The target is a TonB C-terminal domain-containing protein: MQLEQSNTAATPAPLLAVEVLSDTQGLDFNPYMKSLTTSLKPTWQDTLAKAAIPLPDFTGTAVGIRFTVKHDGSVDRLRITSPSGSVAFDRAAWNALLQSAPMPPLPAAFTAAGLELQIRFTAAARSAGSR

The starting nanobody, numbered sequentially along its chain: QVQLQESGGGLVQAGDSLRLSCAASGRTFYIYEMGWFRQAPGKEREFVAGIGSFDGSTHYADFVKGRFTISRDNVKNTVYLQMNSLKPEDTAVYYCAADLVMDEEFRPDEDTYWGQGTQVTVSS

Modelled complex:
Amino acid sequence: MQLEQSNTAATPAPLLAVEVLSDTQGLDFNPYMKSLTTSLKPTWQDTLAKAAIPLPDFTGTAVGIRFTVKHDGSVDRLRITSPSGSVAFDRAAWNALLQSAPMPPLPAAFTAAGLELQIRFTAAARSAGSR
Amino acid sequence: QVQLQESGGGLVQAGDSLRLSCAASGRTFYIYEMGWFRQAPGKEREFVAGIGSFDGSTHYADFVKGRFTISRDNVKNTVYLQMNSLKPEDTAVYYCAADLVMDEEFRPDEDTYWGQGTQVTVSS
Repeated sequence: MQLEQSNTAATPAPLLAVEVLSDTQGLDFNPYMKSLTTSLKPTWQDTLAKAAIPLPDFTGTAVGIRFTVKHDGSVDRLRITSPSGSVAFDRAAWNALLQSAPMPPLPAAFTAAGLELQIRFTAAARSAGSR
Repeated sequence: QVQLQESGGGLVQAGDSLRLSCAASGRTFYIYEMGWFRQAPGKEREFVAGIGSFDGSTHYADFVKGRFTISRDNVKNTVYLQMNSLKPEDTAVYYCAADLVMDEEFRPDEDTYWGQGTQVTVSS
């Protein structure tokens, strides 16, 4: 059975999955990643909403972006590692990263010049007016 | 995974204009930073202009001084270099380049894709 009636809400559900690619040097980056996603999630939701992508195109859509965070929180070396196929979707995720910079500063105990992260940006369709 | 083919070079007189094109083949052109470099005989290859994948940001070498404009068309998978007020010192082979990494300036690395180049010759 195909649900031809929209089961997608007007408000997509933004999802972020963050992966640390650098050697963590034994440090616990969970608080850092929580801080980062707290500031990034509303920005991602805003850029996604402004992209005006038709709701059926959100289902299963994801883009992976890799980048480096410097000690002062600035970001560089951004690149799309797994494009969604939607220019507008990928641009929205890209802009969310740029608008969220500077990121939280890296812990002083971390001795490398930067922290390499990959973020998978997704959006899930939501049922309209779920009771 | 991207192949680049330049066109539009030729012999022109000082003061003339010329438009270079770079056709990109392969999937997902829109994720690449694109740029133009040039190499005159006996000189090292030097940066001319770059353009970002999404934000449309542009960067130019100082010697351009507003004479050149880079642009891209993500529908046609093409990058352009409009060169105005050409001088004999602009004589060079011009190369198109693509890289996934987006920084404030185009910085070639081992993963940079290059075209074969197109000759621009500006006579006095």

All structures and effects described here come from computational predictions of the interface, not from measurements.

What happens when the starting nanobody receives Ser53→Leu + Val101→Gln?

Prediction: The design is a far poorer predicted binder. In the parent sequence, Ser53 in CDR2 only grazes target Trp94, while Val101 in CDR3 rests against target Arg77. With both side chains enlarged, the nanobody cannot be placed reliably, so there are no new contacts to show which mutation is responsible. Neither is kept.

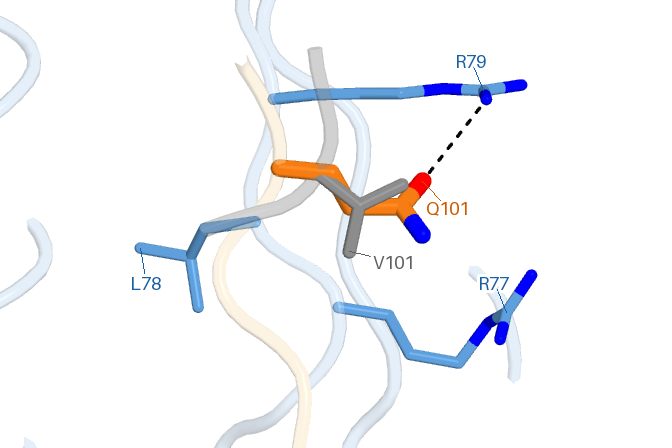
Val101→Gln beside target Arg77, Leu78 and Arg79, with the old side chain gray, the new one orange and target residues blue. The close-ups each come from a single predicted structure, whose polar contacts are dashed; only those that persist from model to model count as bonds in the text.

How does the nanobody fare with Ser53→Pro + Gly56→Asp, both in CDR2?

Prediction: The pair is computed to be favorable and enters the parent sequence. Pro53 settles against target Trp94, plausibly because its nonpolar ring suits the indole, whereas position 56 has no consistent contact before or after. Elsewhere, binder Asp55 and Asp103 gain salt bridges to target Arg91 and Arg77, respectively, and binder Met102 gains a main-chain hydrogen bond with target Arg77. Either mutation could contribute to these gains.

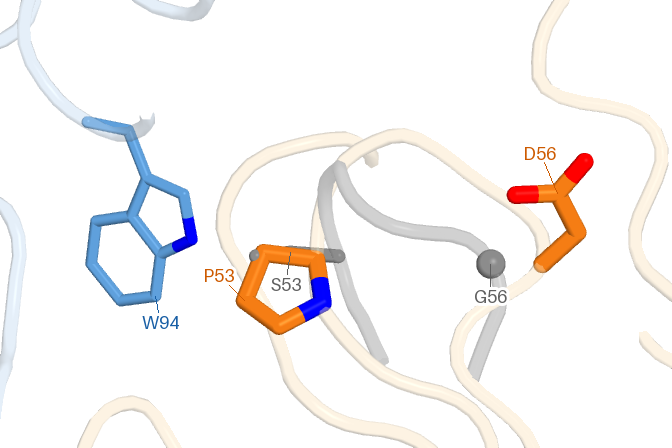
Ser53→Pro + Gly56→Asp, shown with target Trp94.

What follows from Thr28→Tyr in CDR1 + Phe54→Lys in CDR2?

Prediction: This is computed to be strongly unfavorable, and the parent sequence stands. Thr28 lies against target Pro83, and Phe54 nestles among target Ile80, Val87, Asp90, Arg91 and Trp94. The design has no dependable placement. A likely reason is that lysine removes a broad nonpolar ring and brings positive charge toward target Arg91, although Tyr28 may share the blame.

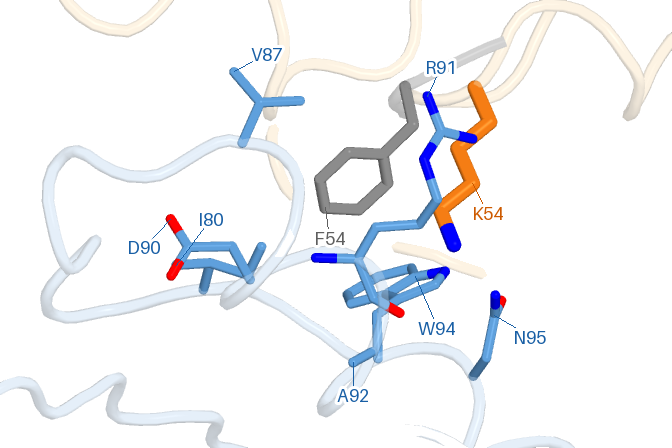
Phe54→Lys laid onto the parent's pose, among target residues including Ile80, Arg91 and Trp94.

And what of Phe54→Val + Leu100→Val?

Prediction: The result is a poorer predicted binder and is set aside. Val54 keeps most of the ring's partners but no longer reaches target Val87. In CDR3, Leu100 leans on target Arg79, while Val100 only brushes that residue and its neighbor Leu78. Binder Asp55 also trades its salt bridge to target Arg91 for packing and a hydrogen bond with target Trp94. Valine preserves nonpolar character but may be too short.

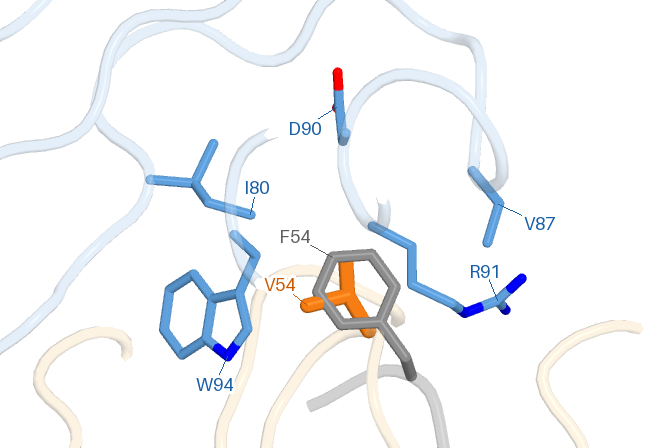
Phe54→Val with target Ile80, Val87, Asp90, Arg91 and Trp94.

What should we expect from Tyr30→Ser + Asp55→His?

Prediction: A much poorer predicted binder emerges, with no reliable position on the target, and it is dropped. In the parent sequence, Tyr30 of CDR1 contacts target Val87 and Asp90 and hydrogen-bonds to the latter, while Asp55 pairs with target Arg91. Serine probably cannot span the same distance, and histidine lacks the negative charge for that salt bridge.

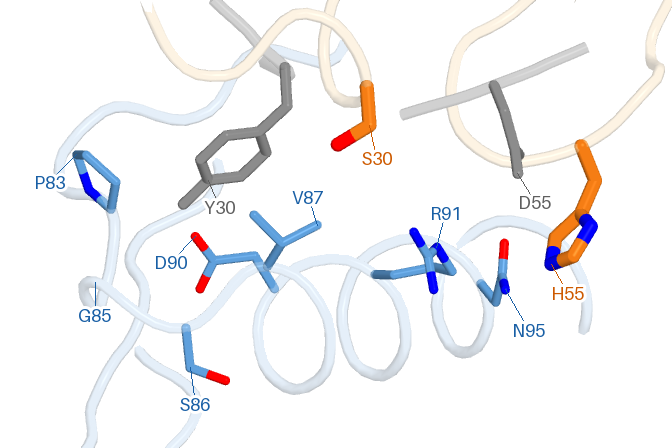
Tyr30→Ser + Asp55→His near target Val87, Asp90 and Arg91.

How does CDR3 respond to Leu100→His + Asp109→Trp?

Prediction: The mutations are computed to be very unfavorable and are discarded. Leu100 packs against target Arg79, whereas Asp109 has no regular partner on the target. No trustworthy complex is predicted for the design. Polar histidine may spoil the packing, or bulky tryptophan may reshape the loop, but the contacts cannot tell us which.

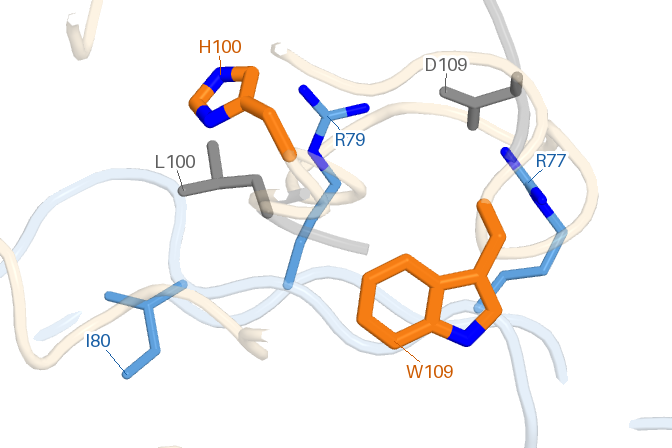
Leu100→His + Asp109→Trp laid onto the parent's pose, with target Arg77, Arg79 and Ile80.

Which way does Thr28→Phe + Asp103→Arg move the design?

Prediction: It becomes a better predicted binder and the new parent sequence. Phe28 keeps threonine's contact with target Pro83 and extends to Gly85 in the same loop. Arg103 still lies against target Arg77, but the aspartate's salt bridge and hydrogen bond there give way to neighboring positive charges. In exchange, a negative charge near target Asp76 disappears. Binder Glu104 gains a backbone hydrogen bond to that aspartate, and binder Asp56 hydrogen-bonds to target Trp94. Together, the gains apparently outweigh the cost.

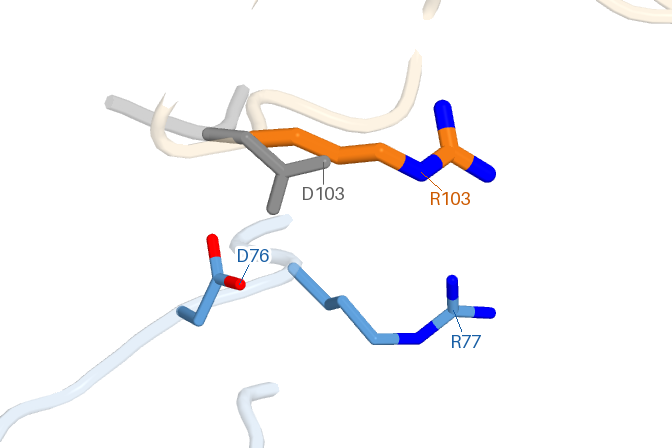
Asp103→Arg beside target Asp76 and Arg77.

What comes of Phe28→Trp + Asp55→Tyr?

Prediction: The combination is computed to be unfavorable, so neither mutation stays. Trp28 covers target Pro83 and Gly85 just as phenylalanine does. Tyr55 gives up the salt bridge to target Arg91 and finds no lasting substitute, and binder Asp56 loses its own bonds to target Arg91 and Trp94. These CDR2 losses seem the likelier cause.

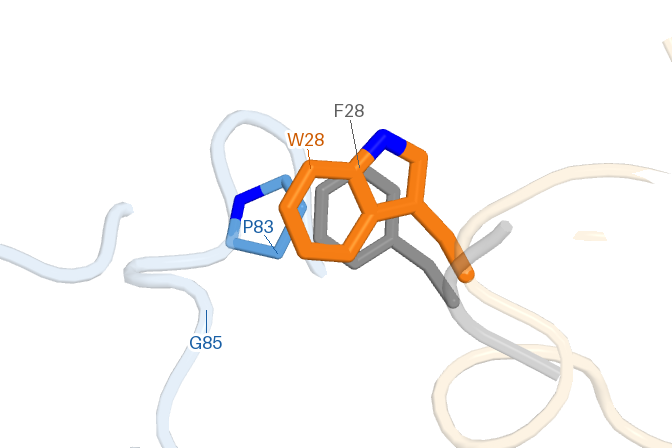
Phe28→Trp with target Pro83 and Gly85.

What if the mutations are Ile31→Phe + Phe54→Tyr?

Prediction: This design is a far poorer predicted binder and is not retained. Ile31 in CDR1 touches target Ile80 and Pro83, sharing the former with binder Phe54. The design's placement is uncertain, so we can only infer that a new ring at 31, an added hydroxyl at 54, or both crowd a closely fitted patch.

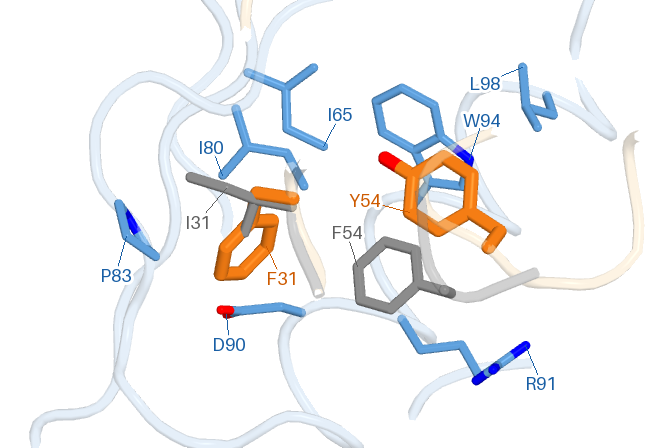
Ile31→Phe + Phe54→Tyr laid onto the parent's pose, near target Ile80, Pro83, Arg91 and Trp94.

What is the effect of Ser57→Arg + Val101→Thr?

Prediction: The effect is computed to be favorable, and both mutations join the parent sequence. Val101 rests on target Arg77 and Arg79. Threonine, similar in size and shape, keeps the first contact and hydrogen-bonds to the second, suggesting that a small polar group suits this site. In CDR2, Arg57 just grazes target Leu98, where serine has no stable contact. The improvement comes even though binder Asp56 loses its salt bridge to target Arg91.

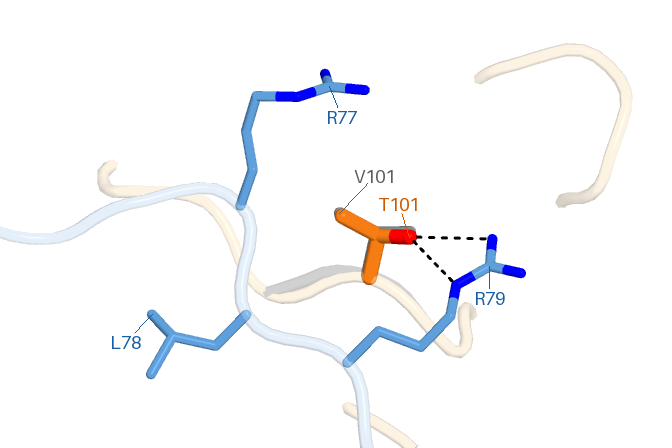
Val101→Thr alongside target Arg77, Leu78 and Arg79.

Where does Asp55→Lys + Thr101→Tyr lead?

Prediction: It leads to a much poorer predicted binder, leaving the parent sequence unchanged. Reversing the charge at 55 removes the salt bridge to target Arg91, and lysine finds no steady partner. Tyr101 lies on target Arg79 but loses threonine's hydrogen bond to it and the contact with target Arg77. Binder Glu104 also ends up near the like-charged target Asp76.

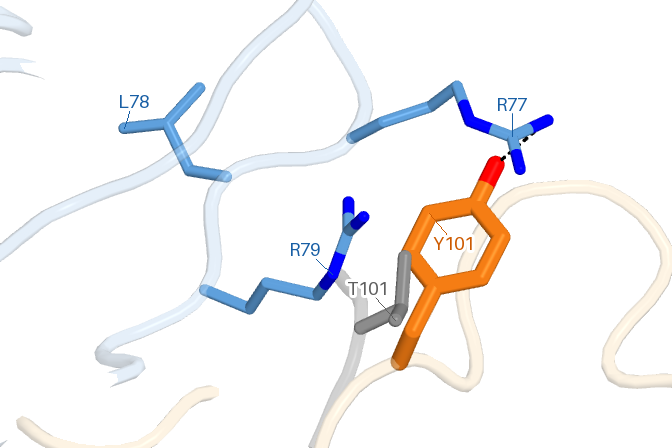
Thr101→Tyr alongside target Arg77, Leu78 and Arg79.

How does Tyr30→Phe + Phe54→Asn compare with the parent sequence?

Prediction: It is computed to be highly unfavorable and goes no further. Phe30 lacks the hydroxyl with which tyrosine can bond to target Asp90. Small, polar Asn54 is unlikely to replace a ring's packing against target Ile80, Val87 and Trp94. No convincing complex is predicted, and the two losses cannot be weighed separately.

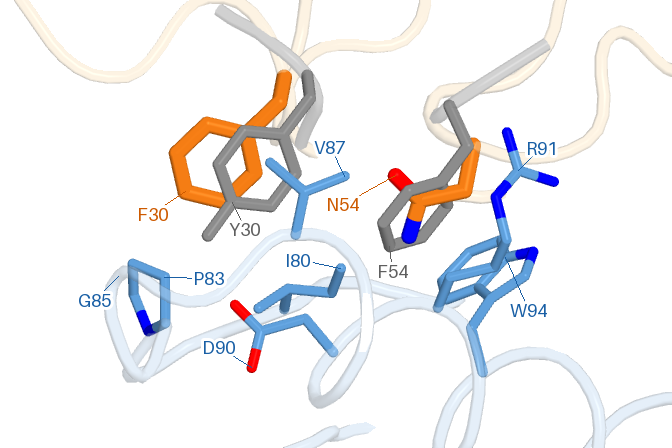
Tyr30→Phe + Phe54→Asn laid onto the parent's pose, near target Ile80, Val87, Asp90 and Trp94.

What does Thr101→Arg + Met102→Arg do?

Prediction: It makes a far poorer predicted binder, which is discarded. Arg101 contacts target Arg79 without threonine's hydrogen bond and puts positive charge near target Arg77. Arg102 retains methionine's contact with target Trp94 and its main-chain bond with target Leu78, but loses the one with target Arg77. The contacts of binder Leu100 and Glu104 are lost too. Charge repulsion may be loosening CDR3 from this arginine-rich strand.

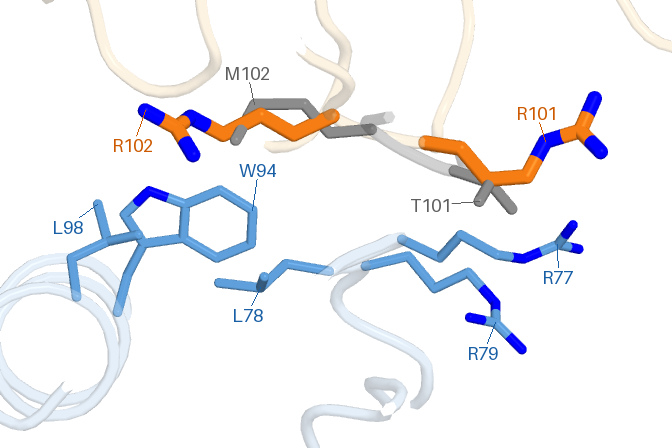
Thr101→Arg + Met102→Arg with target Arg77, Leu78, Arg79, Trp94 and Leu98.

How about Pro53→Leu + Arg103→Ser?

Prediction: These mutations are computed to be unfavorable and are not carried forward. Leu53 keeps proline's contact with target Trp94 and adds target Ile80, and binder Phe54 gains a backbone hydrogen bond to target Arg91. Ser103, however, only skims target Asp76 and Arg77. Losing arginine's packing or proline's rigidity may cost more than the added contacts return.

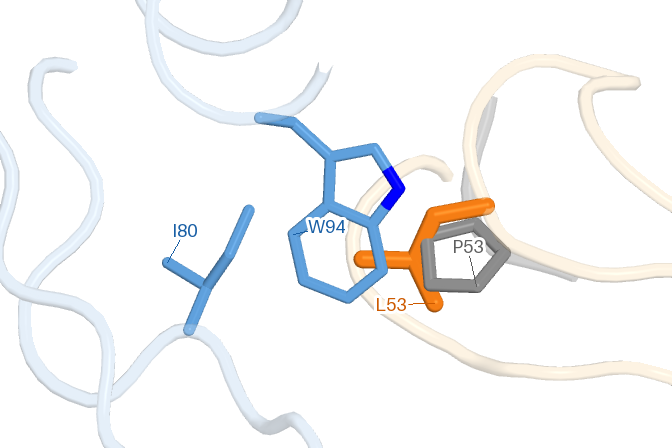
Pro53→Leu with target Ile80 and Trp94.

What do we get from Phe54→Gly + Glu104→Arg?

Prediction: We get a much poorer predicted binder with no settled placement, and the parent sequence remains. Glycine has no side chain to fill the space among target Ile80, Val87 and Trp94. Glu104 bonds to target Asp76 through the backbone, which arginine might still allow, so the missing ring is the stronger suspect.

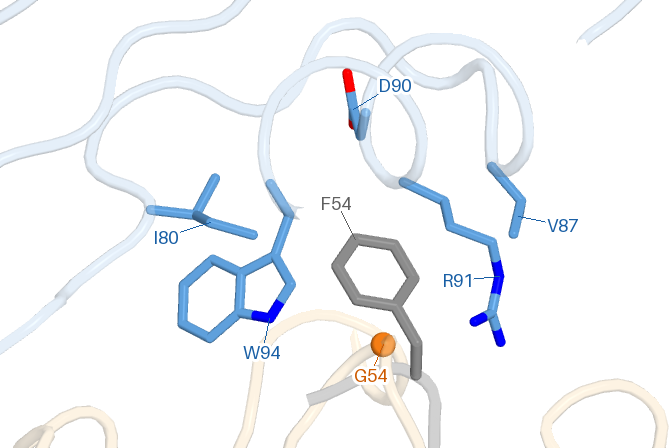
Phe54→Gly laid onto the parent's pose, with target Ile80, Val87, Asp90, Arg91 and Trp94.

How does the interface take Tyr30→Lys + Arg57→Tyr?

Prediction: The pair is computed to be strongly unfavorable and is not adopted. Arg57 has only a glancing contact with target Leu98, whereas Tyr30 engages target Val87 and Asp90. Lysine could in principle pair with that aspartate, yet no reliable complex appears. Loss of the ring and hydroxyl at 30 is a plausible cause, though an effect of Tyr57 cannot be excluded.

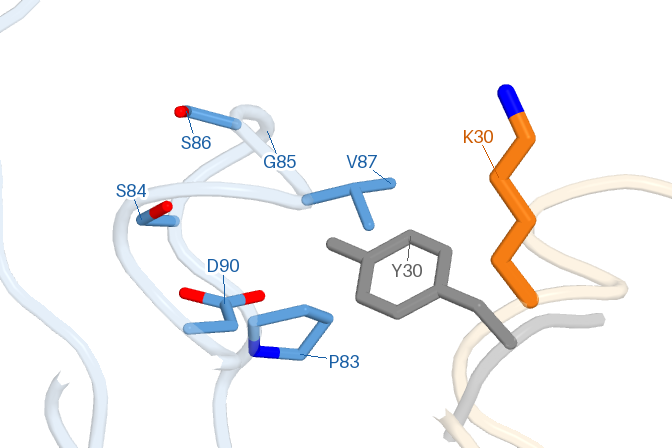
Tyr30→Lys near target Pro83, Gly85, Val87 and Asp90.

The best design carries Thr28→Phe + Ser53→Pro + Gly56→Asp + Ser57→Arg + Val101→Thr + Asp103→Arg and is a far better predicted binder than the start, with a confidently modelled interface.

Its sequence: QVQLQESGGGLVQAGDSLRLSCAASGRFFYIYEMGWFRQAPGKEREFVAGIGPFDDRTHYADFVKGRFTISRDNVKNTVYLQMNSLKPEDTAVYYCAADLTMREEFRPDEDTYWGQGTQVTVSS

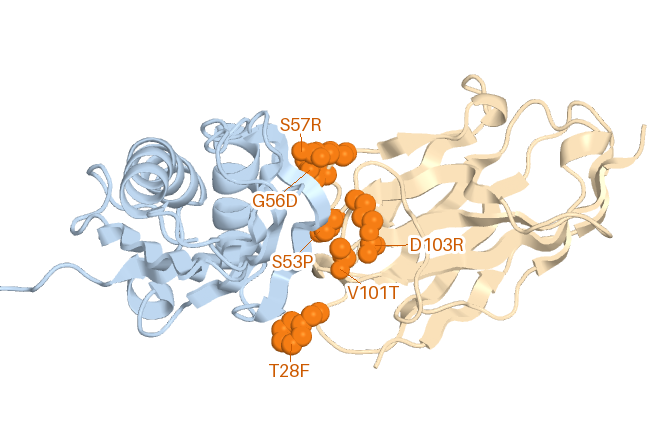
The whole final complex, with the target pale blue, the binder pale orange and side chains that differ from the start as orange spheres.

What, then, does this target want from a binder? The predictions favor Phe54 among target Ile80, Val87, Asp90, Arg91 and Trp94, with Tyr30 hydrogen-bonding to target Asp90 and an acidic residue at 55 facing target Arg91. Around these, they favor nonpolar Phe28 and Ile31 on target Pro83, and Pro53 and Asp56 against target Trp94. Along the target strand from Asp76 to Arg79, they favor nonpolar Leu100, small polar Thr101, backbone bonds at Met102 and Glu104, and a long side chain at 103.

They disfavor designs that replace Phe54 or Tyr30, even conservatively, remove the negative charge at 55, enlarge residue 101, or put arginines at 101 and 102. Because the mutations come in pairs, each single-position preference remains an inference.